Client: A glutamate on my target, an acyl-CoA thioester hydrolase from Bacteroidota, sits cupped by hydrophobic and basic side chains of my nanobody.

The target sequence: MTNSSNSAKFSHTIQVQAEDIDLLGHVNNVVYLRWVQEVATAHWHYAATENLKKLYLWVVLRHEIDYLRPAFLTDQIQGFTWVGEHQGAKFDRFVTLYRAGSEQLLASAKTTWCLLDATTLRPKRIDQDILAIL

The starting nanobody: DVQLQASGGGSVQAGGSLRLSCVASQNVSSFQLTGWYRQVPGSQRERVALIFGGNIDYAGSVEGRFTISRDNAKNSIYLQMNNLKPEDSAVYYCRADRRREYWGQGTQVTVSS

The predicted pose of the binder on its target:
Amino acid sequence: MTNSSNSAKFSHTIQVQAEDIDLLGHVNNVVYLRWVQEVATAHWHYAATENLKKLYLWVVLRHEIDYLRPAFLTDQIQGFTWVGEHQGAKFDRFVTLYRAGSEQLLASAKTTWCLLDATTLRPKRIDQDILAIL
Amino acid sequence: DVQLQASGGGSVQAGGSLRLSCVASQNVSSFQLTGWYRQVPGSQRERVALIFGGNIDYAGSVEGRFTISRDNAKNSIYLQMNNLKPEDSAVYYCRADRRREYWGQGTQVTVSS
Repeated sequence: MTNSSNSAKFSHTIQVQAEDIDLLGHVNNVVYLRWVQEVATAHWHYAATENLKKLYLWVVLRHEIDYLRPAFLTDQIQGFTWVGEHQGAKFDRFVTLYRAGSEQLLASAKTTWCLLDATTLRPKRIDQDILAIL
Repeated sequence: DVQLQASGGGSVQAGGSLRLSCVASQNVSSFQLTGWYRQVPGSQRERVALIFGGNIDYAGSVEGRFTISRDNAKNSIYLQMNNLKPEDSAVYYCRADRRREYWGQGTQVTVSS
């Protein structure tokens, strides 16, 4: 059991699929955005209790993504995510995507998420129940 | 914006030890990747030691002799280098990643036989 794994940022591994590859032989840029959302969603599902998942939904308001290096069919992708500032119902989230094995940074994103009450579908202010787990 | 300042390089005879330090402008626990690379003039920068995704990885040429560590209280990343060899002579750069890759300015290590 290692001390560094307990303090490491949440990570999630993604396999590149043949359908992700464009005519130029690289992963299509739209796929990177799908991966960004997949990593973010994986973190929420890991961190939130079943009750919190029933109470709340998240919707994306904005993505800002930098495409730094191409990805290929032979790659395994390792994503990391953490949250930034929050205000009202909005929470900033960061995702970085790496090529595993080489530790090359492929993309870096900032996503603005909005918390909704799952029953009313109205924005819900970010409070301690969310802050404690993210 | 992340700033990294490397220090601890110098001249030492073969078999000696040095400890490199890299002070970060923010908490080192916030980085998903921290590590040390080295570069000899005319060559590409090579990985020496990394902490990445909770795992520690060393280049084969330094395994057993070098140790990477972090000190959250001092916002510092260290490379303890023991049993130094002339082929370890290089400029050593620390790296830390947050939203981007960030690099220290480098510190020269010179090992004489």

Consultant: That is the target's Glu103, numbering each chain sequentially rather than by an antibody scheme. Beside it lies an aromatic patch of Phe80, Trp82 and Tyr98. Every structure and outcome here is computed, with no binding measured.

Client: Does the candidate with nanobody glycine 54 to tyrosine and arginine 99 to tyrosine improve binding?

Consultant: No, a large predicted regression. In CDR2, Tyr54 reaches the target's Ala8, while in CDR3, Tyr99 keeps the arginine's contacts with target Phe94 and Ser108. However, the nanobody's Leu33 loses Glu103, and its Arg98 loses Trp82. The rings may disturb the fit, though neither can be blamed individually.

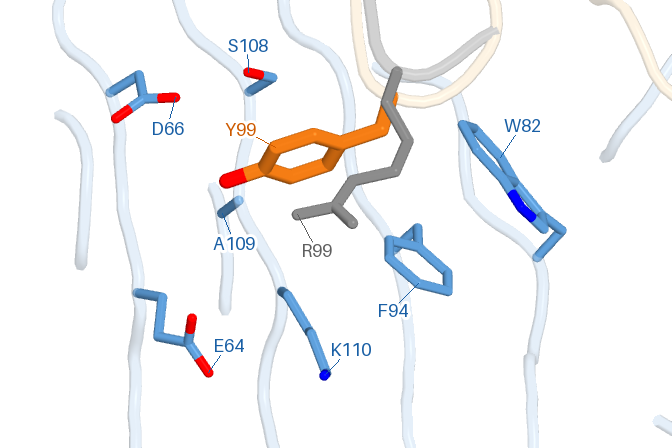
Arginine 99 to tyrosine near target Trp82, Phe94 and Ser108, with the old side chain gray, the new one orange and target residues blue. Only one of the repeated predictions is pictured each time, with dashes for its possible hydrogen bonds; only those that persist from model to model count as bonds in the text.

Client: Could leucine 33 to asparagine boost binding?

Consultant: No, it is predicted to reduce binding sharply. This CDR1 leucine rests against the target's Glu103, and with asparagine the complex cannot be placed reliably. A shorter, polar side chain probably covers the glutamate's carbon stem poorly.

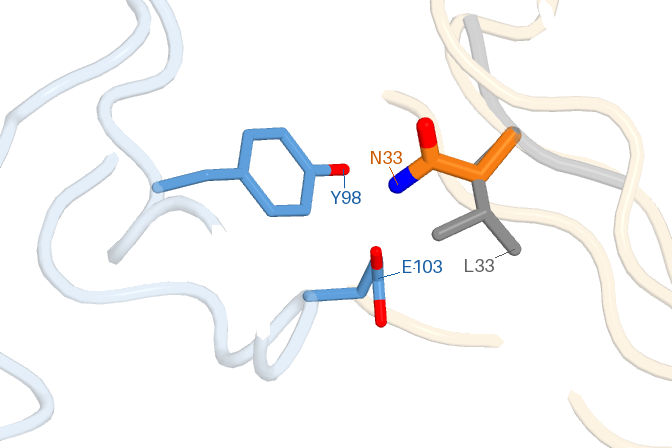
Leucine 33 to asparagine, overlaid on the earlier pose, near target Tyr98 and Glu103.

Client: True or false: glutamine 32 to valine weakens the binder.

Consultant: False; predicted binding barely shifts. Valine in this CDR1 position still touches the target's aromatic patch but gives up hydrogen bonds to its Thr96 and Tyr98. Nonpolar packing may compensate. The starting design remains the current lead.

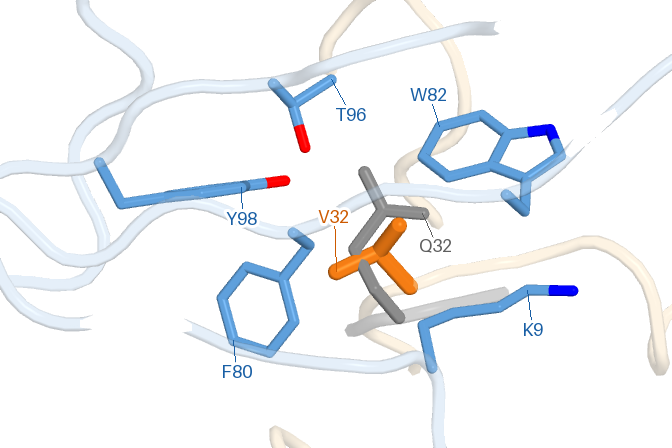
Glutamine 32 to valine beside target Phe80, Trp82, Thr96 and Tyr98.

Client: Is glutamine 32 to phenylalanine, with glycine 54 to serine, an improvement?

Consultant: No, a major regression in the prediction. No dependable arrangement emerges. A ring could be too bulky for the spot against the aromatic patch where valine fits, but the serine may also contribute.

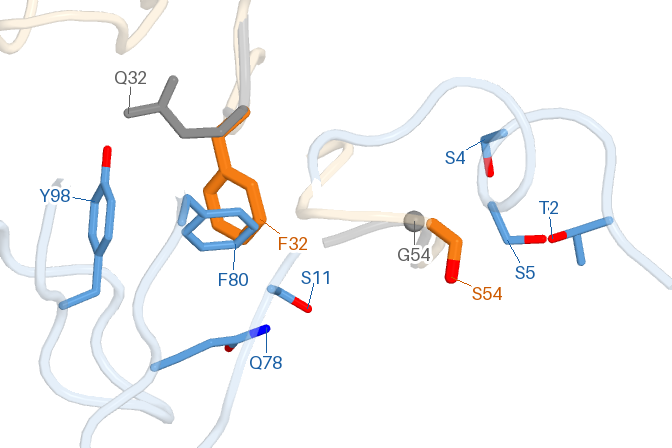
Glutamine 32 to phenylalanine and glycine 54 to serine, overlaid on the earlier pose, near target Thr2, Phe80 and Tyr98.

Client: Could aspartate 57 to lysine strengthen binding?

Consultant: Yes, it is predicted to, and this becomes the current lead. The CDR2 aspartate has no lasting partner, whereas lysine forms a salt bridge with the target's Glu103, as framework Arg47 already does. The nanobody's Phe52 also picks up target Gln78. Replacing a negative charge with a positive one near the glutamate plausibly explains the gain.

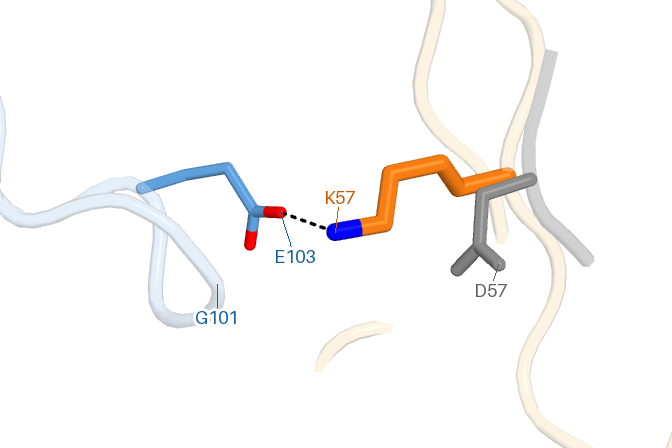
Aspartate 57 to lysine beside target Gly101 and Glu103.

Client: True or false: phenylalanine 52 to leucine, with aspartate 97 to phenylalanine, weakens binding.

Consultant: True, it is predicted to be much weaker. In the current lead, CDR2's Phe52 spans the target's Gln78, Phe80, Tyr98 and Glu103, and CDR3's Asp97 hydrogen bonds to that same tyrosine. The candidate has no trustworthy pose, and losing either the broad ring or the hydrogen bond could be responsible.

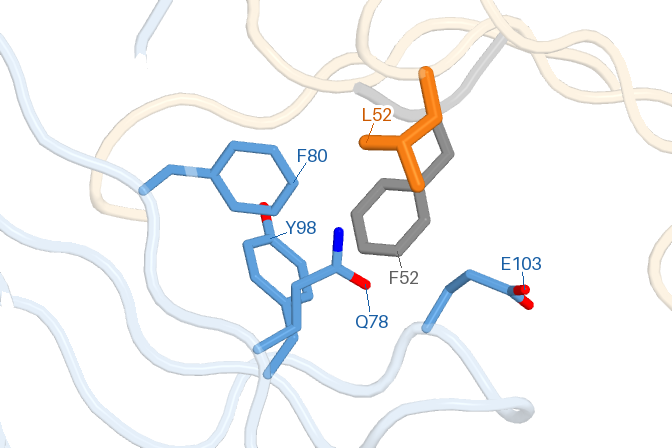
Phenylalanine 52 to leucine, overlaid on the earlier pose, among target Gln78, Phe80, Tyr98 and Glu103.

Client: Does glycine 54 to aspartate, with arginine 98 to glutamate, represent an improvement?

Consultant: Yes, a predicted improvement, and both join Lys57 in the current lead. Asp54 meets the target's Thr2, where glycine only grazes Asn6. Glu98 keeps the arginine's packing against target Trp82, and the nanobody's Gln32 gains a hydrogen bond to target Lys9. Arg98 lies near that lysine in the starting design, so reversing its charge may relieve repulsion, though the credit belongs to the pair.

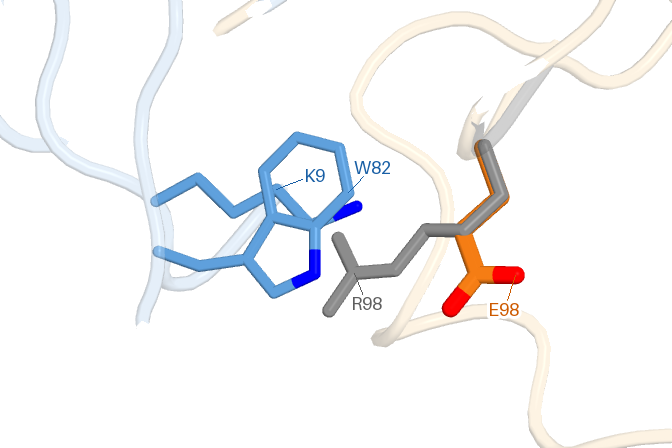
Arginine 98 to glutamate near target Lys9 and Trp82.

Client: Could phenylalanine 52 to serine, with arginine 99 to serine, boost binding?

Consultant: No, computed binding drops greatly. Ser52 only brushes the target surface that the ring covers. Ser99 retains the backbone hydrogen bond to target Ser108 but loses Trp82 and Phe94. CDR1 gains some aromatic contacts, apparently too little to replace two large side chains.

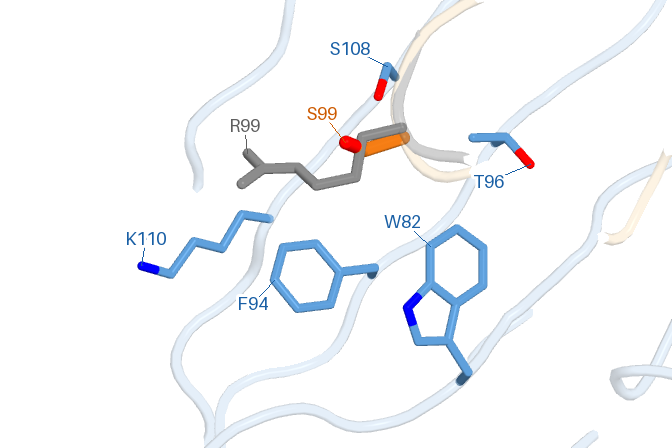
Arginine 99 to serine near target Trp82, Phe94 and Ser108.

Client: True or false: glycine 53 to glutamine, with aspartate 54 to leucine, makes a weaker binder.

Consultant: True, far weaker by prediction. Gln53 lies against the target's Ala8, Lys9 and Phe80 and hydrogen bonds to the lysine's backbone, while Leu54 trades Thr2 for Ala8. Yet the nanobody's Gln32 loses its packing on Lys9 and Phe80, and Arg47 loses a hydrogen bond to target Gly101. The added CDR2 bulk seems to displace existing contacts.

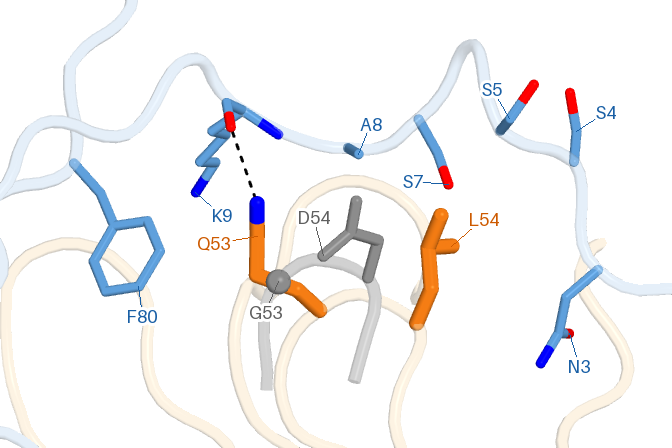
Glycine 53 to glutamine and aspartate 54 to leucine near target Ala8, Lys9 and Phe80.

Client: Is serine 29 to leucine an improvement?

Consultant: No; modelled binding is neither better nor worse. Leucine turns a glancing CDR1 contact into packing against the target's Asn6 and Ser7, but the nanobody's Gln32 stops packing against Lys9. These may cancel, and the current lead keeps its serine.

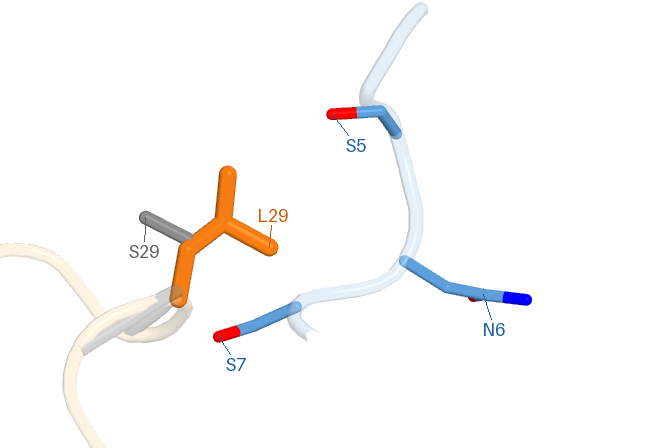
Serine 29 to leucine beside target Ser5, Asn6 and Ser7.

Client: Could serine 29 to asparagine, with arginine 100 to serine, boost binding?

Consultant: No, it is expected to lower binding steeply, and the pose is left uncertain. Serine cannot reproduce the salt bridge from CDR3's Arg100 to the target's Asp66. Since position 29 tolerates leucine, I suspect the missing arginine, although asparagine is untested alone.

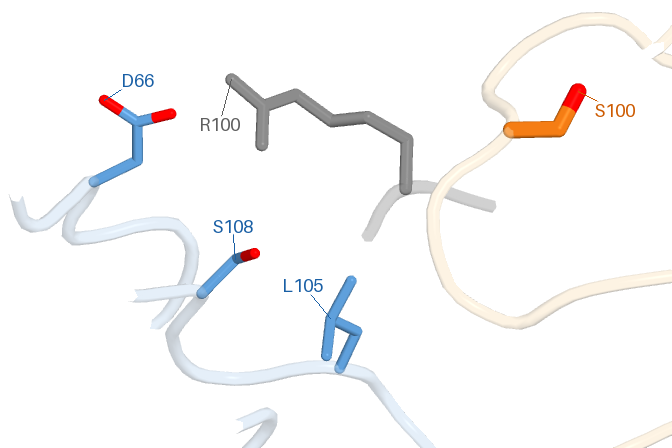
Arginine 100 to serine, overlaid on the earlier pose, near target Asp66, Leu105 and Ser108.

Client: True or false: glutamine 32 to phenylalanine, with lysine 57 to aspartate, weakens binding.

Consultant: True, it is expected to weaken greatly. Phe32 touches the target's Lys9 and Phe80 but makes none of the glutamine's hydrogen bonds and loses Tyr98. Asp57 undoes the favorable salt bridge to Glu103, which probably explains part of the drop.

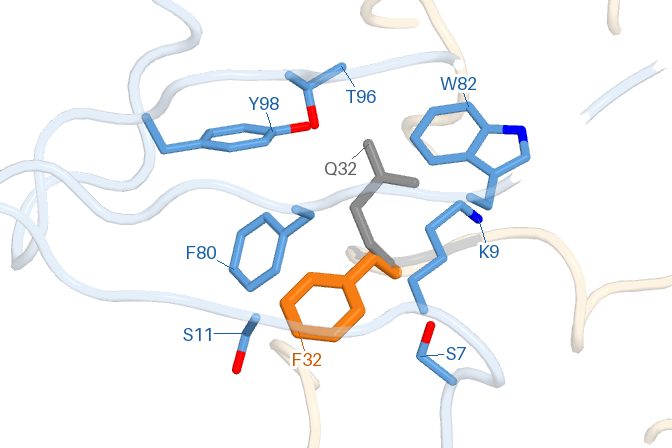
Glutamine 32 to phenylalanine among target Lys9, Phe80, Thr96 and Tyr98.

Client: Does glutamine 32 to valine, with arginine 100 to histidine, improve binding?

Consultant: No, a predicted regression. Valine packs against the target's Lys9 and aromatic patch without hydrogen bonding, while the shorter, mostly uncharged histidine hardly reaches Asp66. Valine's earlier neutrality points toward the lost salt bridge, but Gln32 now has a hydrogen bond to Lys9 to lose as well.

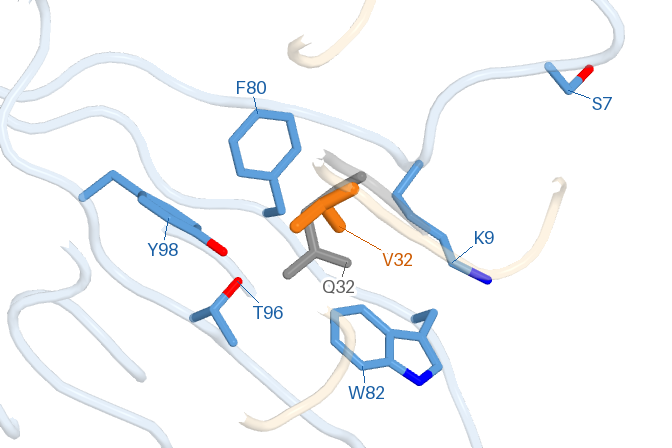
Glutamine 32 to valine among target Lys9, Phe80, Trp82 and Tyr98.

Client: Could glycine 53 to leucine, with aspartate 54 to arginine, boost binding?

Consultant: No, it is predicted to reduce binding. Leu53 gains packing against the target's Gln78 and Phe80, while Arg54 gives up Thr2 and finds no stable partner. The contacts do not clearly explain the decline; this turn may need glycine's flexibility at 53.

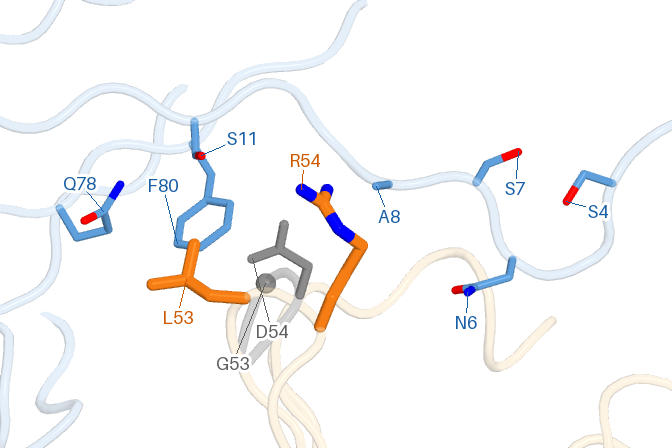
Glycine 53 to leucine and aspartate 54 to arginine near target Asn6, Gln78 and Phe80.

Client: True or false: arginine 95 to proline makes a weaker binder.

Consultant: True, predicted binding falls a long way. Arg95, at the base of CDR3, hydrogen bonds to the backbone of the target's Glu103. Proline cannot donate that bond and may distort the nanobody's strand, and no convincing pose remains.

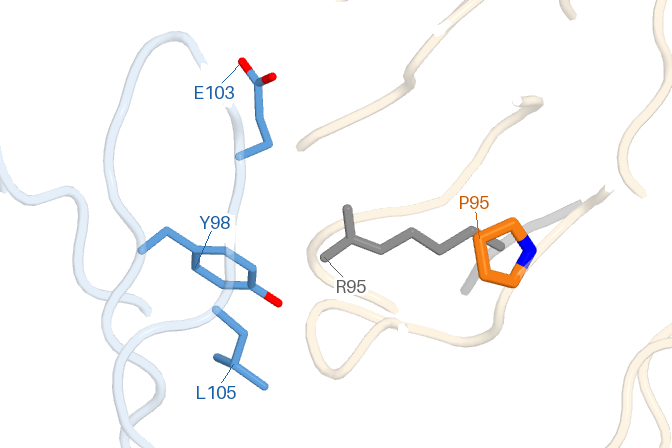
Arginine 95 to proline, overlaid on the earlier pose, near target Tyr98, Glu103 and Leu105.

Client: Which design is best overall?

Consultant: The one carrying glycine 54 to aspartate, aspartate 57 to lysine and arginine 98 to glutamate. It is predicted to bind far better than the start, with a confidently modelled interface.

Its sequence: DVQLQASGGGSVQAGGSLRLSCVASQNVSSFQLTGWYRQVPGSQRERVALIFGDNIKYAGSVEGRFTISRDNAKNSIYLQMNNLKPEDSAVYYCRADERREYWGQGTQVTVSS

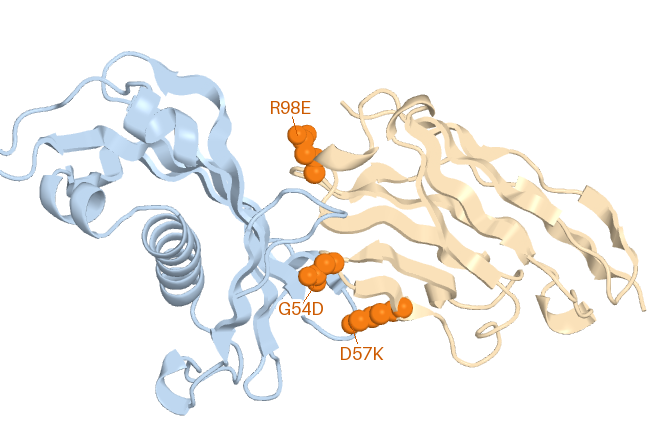
The whole final complex, target pale blue and nanobody pale orange, with side chains that differ from the start as orange spheres.

Client: What does this target want from a binder?

Consultant: The predictions favor surrounding its Glu103 with positive charge from nanobody Arg47 and Lys57, a backbone hydrogen bond from Arg95, and nonpolar cover from Leu33, Leu50 and Phe52. Against the aromatic patch they favor a ring at 52 and a moderate side chain at 32, with Gln32 and Asp97 hydrogen bonding to target Tyr98. In CDR3, Arg99 lies across target Trp82 and Phe94, Arg100 pairs with target Asp66, and Glu101 with target Arg69. Acids at 54 and 98 are favored together.

They disfavor asparagine at 33, proline at 95 and a return to aspartate at 57. On evidence from paired substitutions only, they also argue against phenylalanine at 32, bulk at 53 and 54, and smaller side chains at 52 or 100.